# Side-chain swaps in a minibinder against a SPOR domain

The site on this SPOR domain-containing protein from Gammaproteobacteria posed a mixed chemical problem. Aromatic and aliphatic side chains lay among charged residues and loop backbone, so a binder had to cover greasy surface without stranding polar groups.

Target sequence: MNRANETEVRWLSFRLRNGQSIGPEKLRAAWEQAAETRRCAVRREVLPGGLAVYSLYGPGFLISPQKAEESIRAFLIKEGYLFTMTHVVGKERSPT

Starting minibinder, 85 residues: SINLRRLERRLYNFLRKRIGLSERDANRAVSKIMGLLRDPELTNEEVLEKAGALFRKFSKDYKPSLKEYYIFSKIIQKMVKEARS

The predicted pose of the binder on its target:
């Protein structure tokens, strides 16, 4: 088992509105705190029309997945982002 | 132990009633998770992560919510504490 690749689970995704964007390091730090682990990755995808979609990856087991979501929502609200969040948990490869 | 048997039953009922697995699949998932708990070659962290992978595999078609993942997480953490402390 390769522990370095155990960030393959996408736990949360969200879209930002009004052309907003978040720096990847800032988002990863917030997600690490929310998920209570350093084994985190974030991915940003720009869809047709310039819509940015962010995905938050972590290990296959989180201590408190619902609390992690609540913490990320609080972070986004506090920082002034307008967002729509989706909750489809699935196994995906690391976002290299 | 009596507490581990209660947790095993709770896990089975969660998989059957809350998630909706068949009797066969719930029994298989519980059996595999109990095997992980007994494996001396695994750390507690490895047991938790492998149990998570089993849950995702067996519940793939049921698309559990993050609340259901949290319920699962709580049960497994208690089972690890009871079986491996």
């Amino acid at each position: 088992m390769n522990r370095a690749n155990e960030t393959e689970v996408r736990w949360l995704s969200f879209r930002l509105r009004n052309g907003q964007s978040i720096g990847p390091e800032k988002l990863r730090a917030a997600w690490e705190q929310a998920a209570e682990t350093r084994r985190c990755a974030v991915r940003r995808e720009v869809l047709p029309g310039g819509l940015a979609v962010y995905s938050l990856y972590g290990p296959g087991f989180l201590i408190s997945p619902q609390k992690a979501e609540e913490s990320i929502r609080a972070f986004l609200i506090k920082e002034g982002y307008l967002f729509t969040m989706t909750h489809v948990v699935g196994k995906e490869r690391s976002p290299t | 132990s009596i507490n581990l048997r209660r947790l095993e039953r709770r896990l089975y009922n969660f998989l059957r009633k809350r998630i909706g697995l068949s009797e066969r699949d719930a029994n298989r998932a519980v059996s595999k998770i109990m095997g992980l708990l007994r494996d001396p070659e695994l750390t507690n962290e490895e047991v938790l992560e492998k149990a998570g992978a089993l849950f995702r595999k067996f519940s793939k078609d049921y698309k559990p919510s993050l609340k259901e993942y949290y319920i699962f997480s709580k049960i497994i953490q208690k089972m690890v504490k009871e079986a491996r402390s």

All structures, and every verdict on whether a swap strengthened, weakened or preserved binding, were computed rather than measured.

## Glu49 to Pro, Lys50 to Arg and Leu66 to Ala

This mutant's predicted affinity sank below that of the start. Binder Glu49 had formed a salt bridge with target Arg39, and binder Leu66 had nestled against a target patch including Trp11, Pro65 and Val89, while Lys50 had no steady partner. No reliable pose emerged. Proline may have strained helix 3, or alanine left a gap.

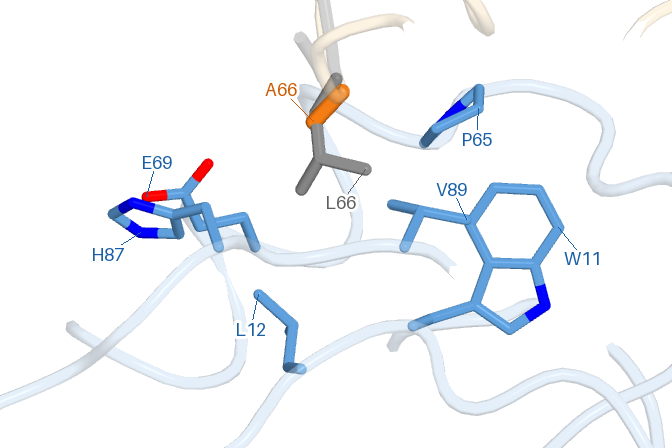
Leu66 to Ala overlaid on the earlier pose, with the old side chain gray, the new orange, and target residues including Trp11, Pro65 and Val89 blue. Throughout, dashed lines are the polar contacts of just the one model drawn; the discussion ignores those that don't recur across predictions.

## Glu46 to Asp

As a variant of the start, this mutant was predicted to bind about equally well. Neither acid held a steady target contact, so shortening the side chain apparently cost nothing.

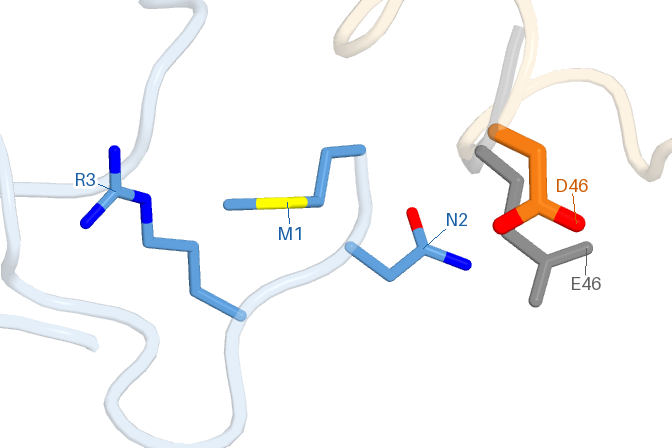
Glu46 to Asp, with target Met1, Asn2 and Arg3.

## Leu48 to Ser, Gly52 to Tyr and Lys67 to His

The computed affinity conferred by these swaps trailed far behind the start's. Leu48 had rested on target Phe61, while Gly52 and Lys67 grazed target Gly60 and Gln66, respectively. The mutant could not be placed confidently; lost hydrophobic contact and crowding by tyrosine were both plausible causes.

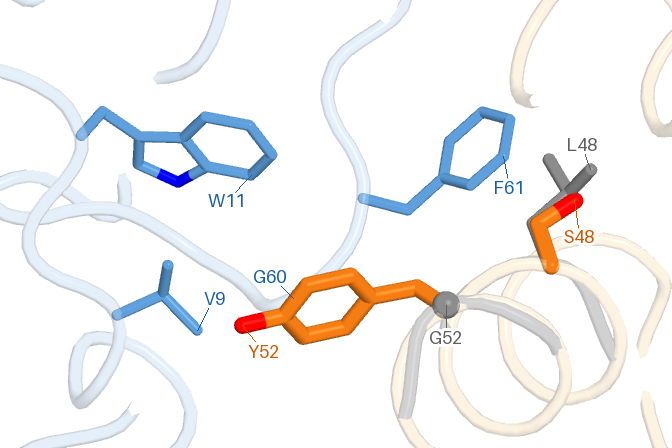
Gly52 to Tyr and Leu48 to Ser on the earlier pose, with target Gly60 and Phe61.

## Glu49 to Asp and Arg56 to Gln

Benchmarked against the start, this mutant ranked far lower for predicted binding and had no dependable pose. Arg56 had lain against target Val9 and Gly60, hydrogen-bonding to the latter's backbone, and Glu49 had paired with target Arg39. The shorter glutamine may have lacked the reach, though neither swap was tested alone.

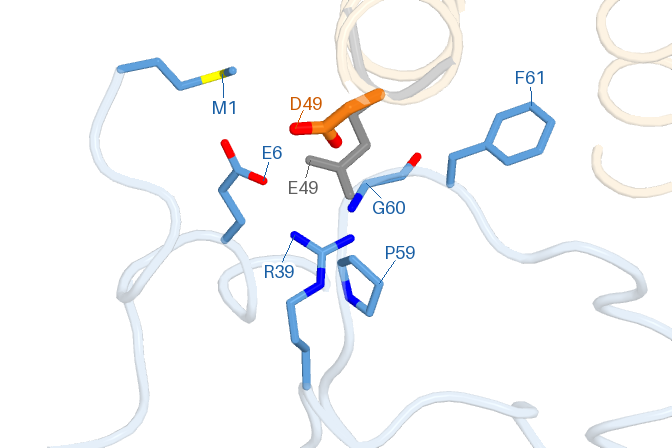
Glu49 to Asp on the earlier pose, with target Arg39 and Pro59.

## Leu66 to Phe and Ser73 to Asn

With these swaps, modelled binding worsened sharply. Leu66 had fitted against the target's Trp11 patch, and Ser73 had touched target Phe61 while hydrogen-bonding to the backbone of target Leu62 and Ile63. Either larger replacement might have fitted poorly, but the pose was too uncertain to tell.

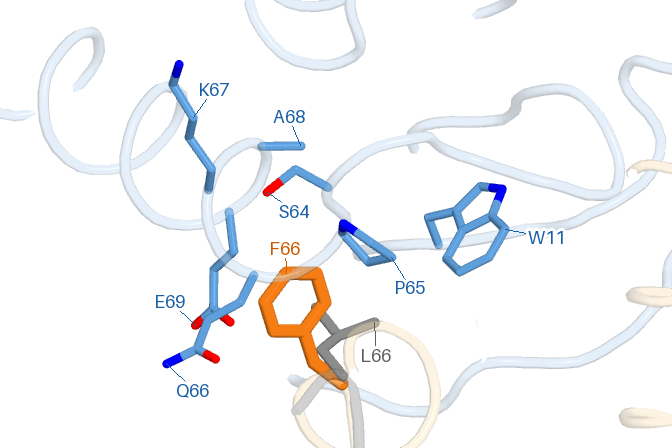
Leu66 to Phe on the earlier pose, with target Trp11, Pro65 and Glu69.

## Leu48 to Tyr

The mutant's expected affinity fell below the start's, and no trustworthy pose remained. Leucine had offered target Phe61 a compact nonpolar surface, which a larger, hydroxyl-bearing ring probably could not reproduce.

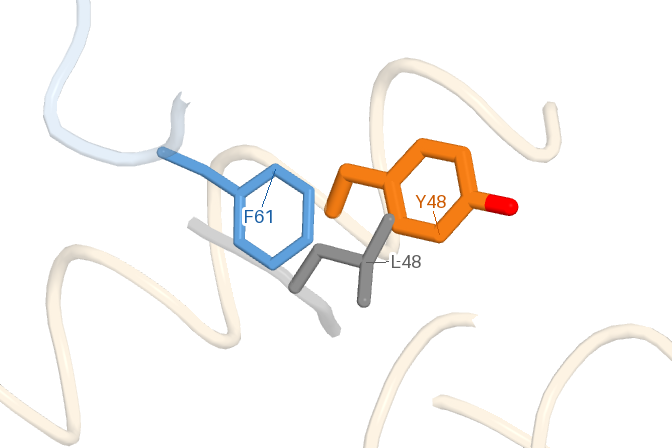
Leu48 to Tyr, with target Phe61.

## Lys67 to Arg

This mutant was modelled as a far weaker binder than the start, without a settled pose. Lysine had only brushed target Gln66, and arginine kept the charge, so the contacts did not explain the loss.

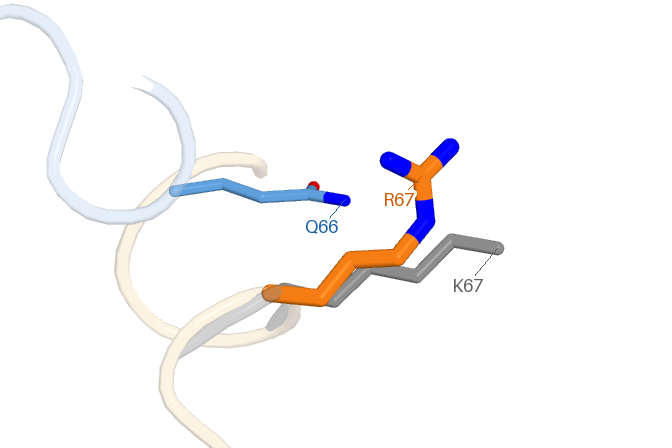
Lys67 to Arg on the earlier pose, with target Gln66.

## Glu46 to Trp

The predicted affinity conferred by tryptophan roughly equalled the start's. The ring skimmed target Met1, where glutamate had lacked a partner, and binder Arg56 gained a salt bridge with target Glu8. Position 46 seemed peripheral, and the start remained the best design so far.

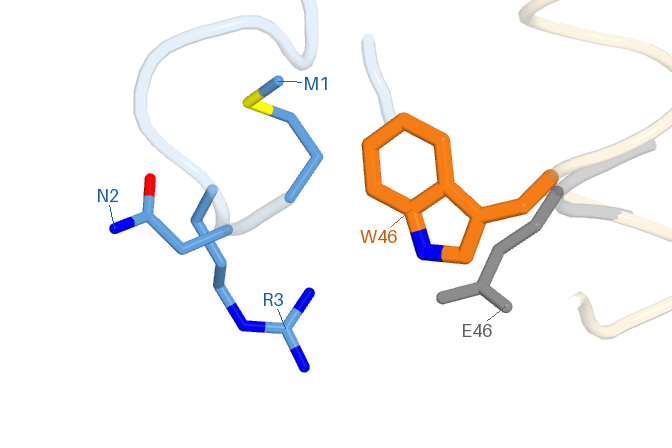
Glu46 to Trp, with target Met1, Asn2 and Arg3.

## Gln77 to Ile

Set against the start, this mutant ranked higher for predicted binding and became the best design so far. Both side chains leaned on target Phe61, but the hydrogen bonds from binder Gln77 and Ser73 to the target's Ile63 backbone disappeared. A hydrophobic neighbor for the aromatic ring apparently outweighed them.

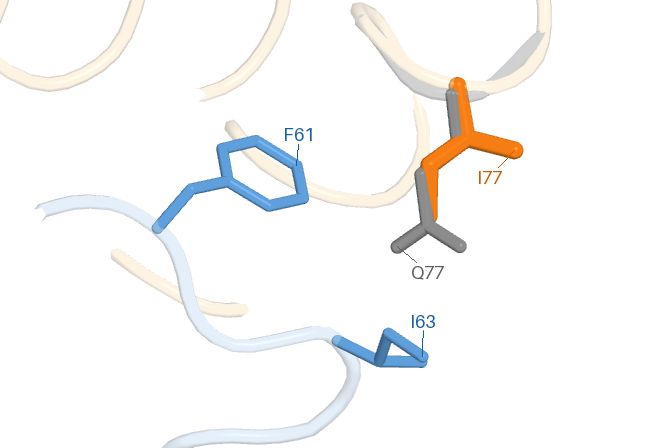
Gln77 to Ile, with target Phe61 and Ile63.

## Arg56 to Leu, Leu66 to Trp and Ser73 to Phe

Here computed binding worsened relative to the Ile77 design, and the pose shifted. Leu56 met target Val9, Trp11 and Val89, Trp66 gained a backbone hydrogen bond with target Gly90, and Phe73 stayed on target Phe61. Binder positions 56 and 73 both lost their hydrogen bonds to target backbone, which the added nonpolar surface perhaps failed to repay.

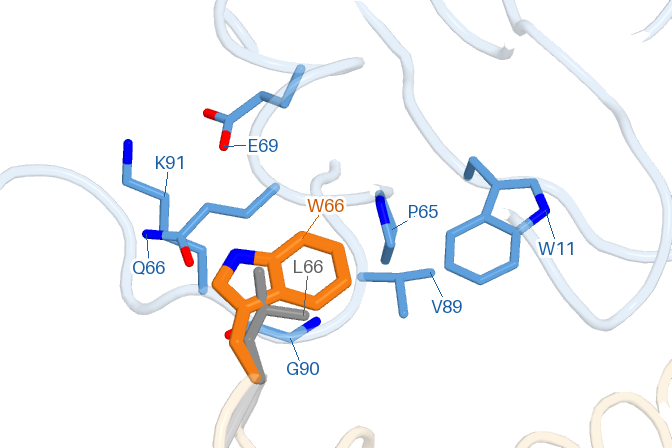
Leu66 to Trp, the old binder overlaid on the new pose, with target Trp11, Val89 and Gly90.

## Tyr69 to Met

Predicted affinity dropped far below that of the best design so far, leaving no clear pose. Tyrosine had spanned target Trp11, Pro65 and Val89, and flexible methionine was probably a poor substitute for its flat ring.

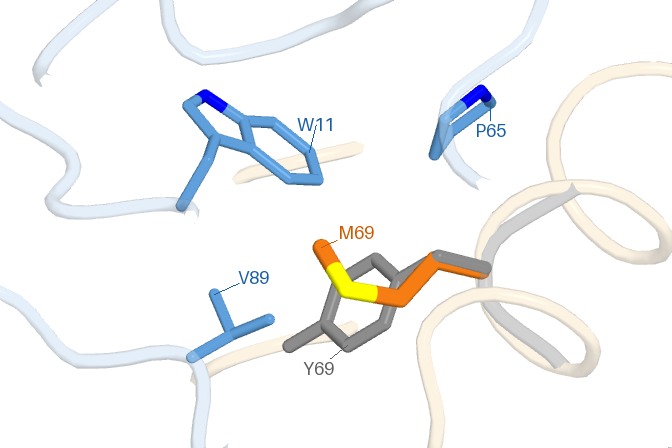
Tyr69 to Met on the earlier pose, with target Trp11, Pro65 and Val89.

## Leu48 to Val, Lys63 to Leu and Tyr69 to Phe

As a variant of the Ile77 design, this mutant was predicted to bind far more weakly, and its placement was uncertain. Valine shortened a partner of target Phe61, phenylalanine removed the hydroxyl from a partner of target Trp11, and the binder's loop residue Lys63 had no steady contact to lose. Their effects could not be separated.

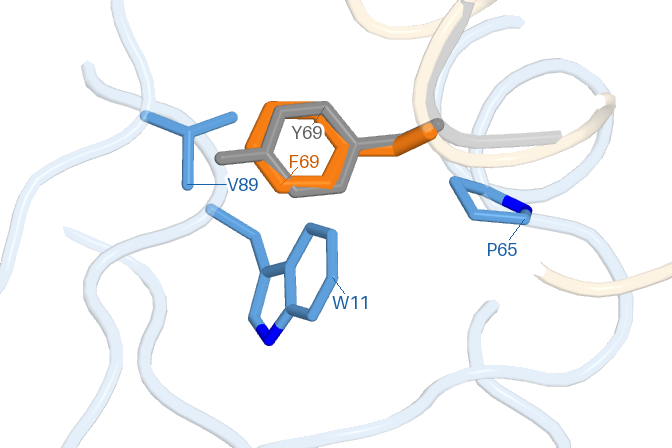
Tyr69 to Phe on the earlier pose, with target Trp11, Pro65 and Val89.

## Phe72 to Tyr

The modelled affinity conferred by tyrosine lagged far behind that of the best design so far. Phe72 had scarcely reached target Phe61, and the mutant gave no reliable pose. The added hydroxyl may have disturbed the binder's own packing, but the contacts left the cause open.

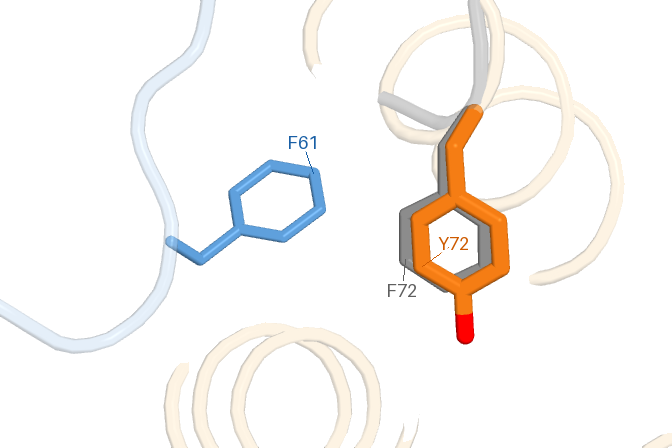
Phe72 to Tyr on the earlier pose, with target Phe61.

## Leu66 to Ser

Compared with the best design so far, this mutant ranked far lower for computed binding and could not be docked with confidence. Leucine had covered target Trp11, Leu12, Pro65 and Glu69, a largely nonpolar surface that small, polar serine probably left bare.

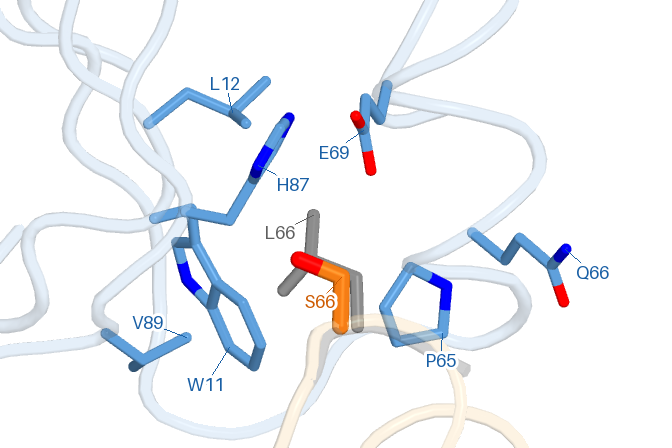
Leu66 to Ser on the earlier pose, with target Trp11, Leu12 and Pro65.

## Tyr69 to Val

With valine, predicted binding worsened greatly against the Ile77 design, and the pose became doubtful. As with methionine, hydrophobicity alone seemed unable to replace tyrosine's broad contact with target Trp11, Pro65 and Val89.

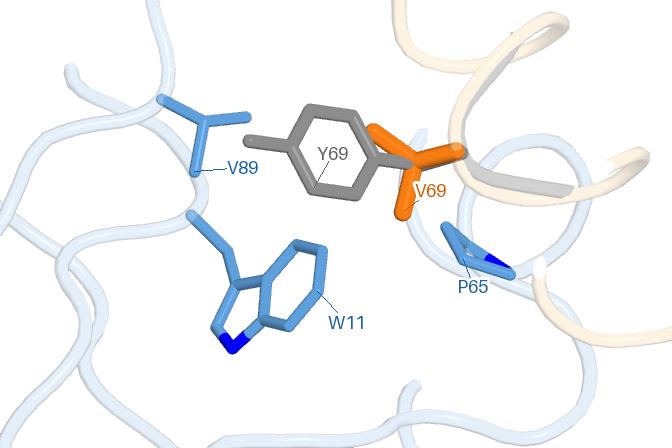
Tyr69 to Val on the earlier pose, with target Trp11, Pro65 and Val89.

## Lys67 to Gln

This mutant's expected affinity sank far below that of the best design so far, with no convincing pose. Binder Lys67 had by now settled against target Gln66. Lost charge was at most a partial explanation, since arginine had also fared badly.

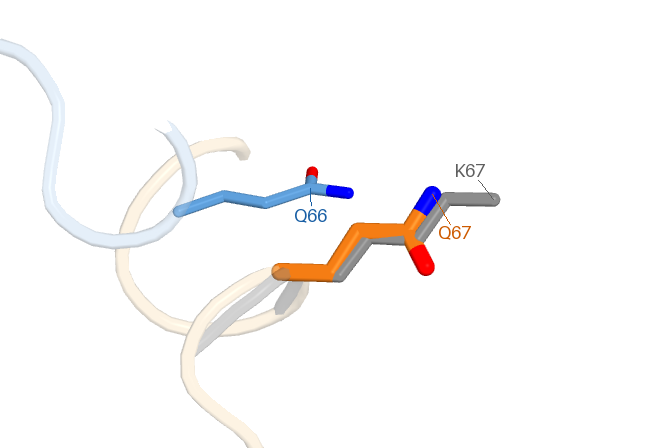
Lys67 to Gln on the earlier pose, with target Gln66.

## Arg18 to Glu and Tyr70 to Ser

This mutant was a stronger predicted binder than the Ile77 design, and both swaps were carried forward. Tyr70 had lain along target Ser64 through Lys67, hydrogen-bonding to that lysine; serine instead bonded to the backbone of target Gln66. A small polar residue may have suited this stretch better. Binder position 18 made no steady contact before or after, but an indirect contribution remained possible.

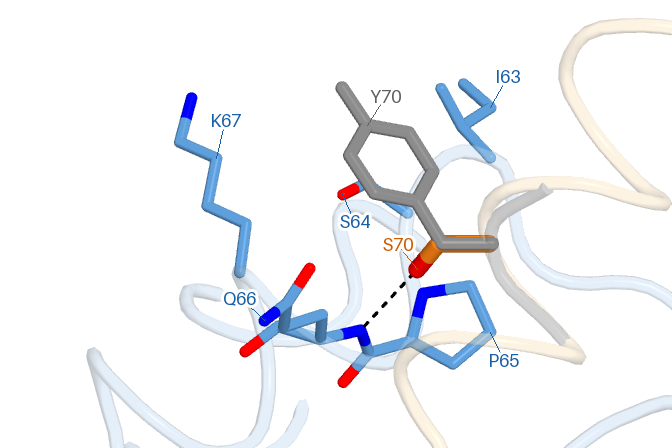
Tyr70 to Ser, with target Ser64, Pro65, Gln66 and Lys67.

## Glu45 to Asp and Gly52 to Lys

The computed affinity conferred by this pair fell far short of the Ser70 design's, and the pose changed. Glu45 had formed a salt bridge with target Arg39, and Gly52 had grazed target Gly60 and Phe61; neither replacement held a contact. Aspartate may have been too short, or lysine too bulky.

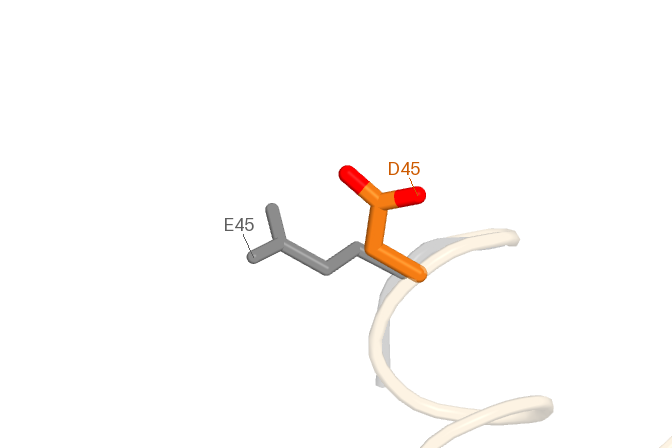
Glu45 to Asp, the old binder overlaid on the new pose, with no target residue close enough to draw.

## Glu49 to Asp, Tyr62 to Lys and Lys67 to Arg

Benchmarked against the Ser70 design, this mutant ranked higher for predicted binding and was kept. Asp49 preserved the salt bridge with target Arg39, against which binder Glu45 now also packed. Arg67 stayed on target Gln66, and binder position 62 remained without a steady partner. No single swap could be credited. Arg67 had lost earlier alone, and Asp49 in a pair, suggesting that context mattered.

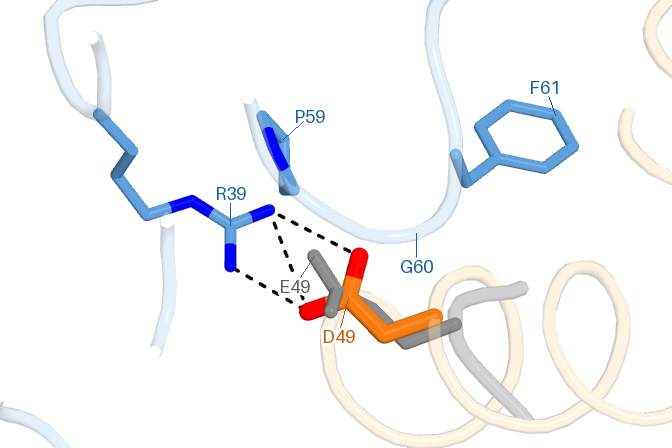
Glu49 to Asp, with target Arg39, Pro59, Gly60 and Phe61.

## The final design and what the target wanted

The last mutant was the best overall, with predicted binding far above the start's. It carried Arg18 to Glu, Glu49 to Asp, Tyr62 to Lys, Lys67 to Arg, Tyr70 to Ser and Gln77 to Ile.

Final sequence: SINLRRLERRLYNFLRKEIGLSERDANRAVSKIMGLLRDPELTNEEVLDKAGALFRKFSKDKKPSLREYSIFSKIIIKMVKEARS

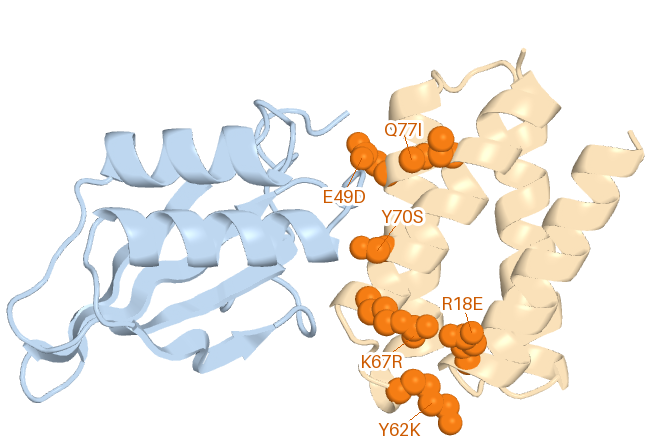
The final complex, with the target pale blue, the binder pale orange and side chains changed from the start as orange spheres.

The predictions favored two hydrophobic clusters on binder helices 3 and 4. Aliphatic Leu48, Ile76 and Ile77 gathered around target Phe61, while Leu66 and aromatic Tyr69 covered target Trp11, Pro65 and Val89.

Around these, they favored acids at binder positions 45 and 49 for target Arg39, and a long, basic Arg56 reaching the target's Gly60 backbone and Glu92. Small binder serines at 70 and 73 hydrogen-bonded to the backbone of target Gln66 and Leu62, respectively. Binder position 46 tolerated both swaps tried, whereas 67, beside target Gln66, accepted arginine only alongside other changes.

The predictions disfavored replacing binder Leu48, Leu66 or Tyr69, or adding a hydroxyl to Phe72. On the weaker evidence of combined swaps, they also argued against enlarging binder Gly52 or Ser73, shortening Glu45, or giving up Arg56.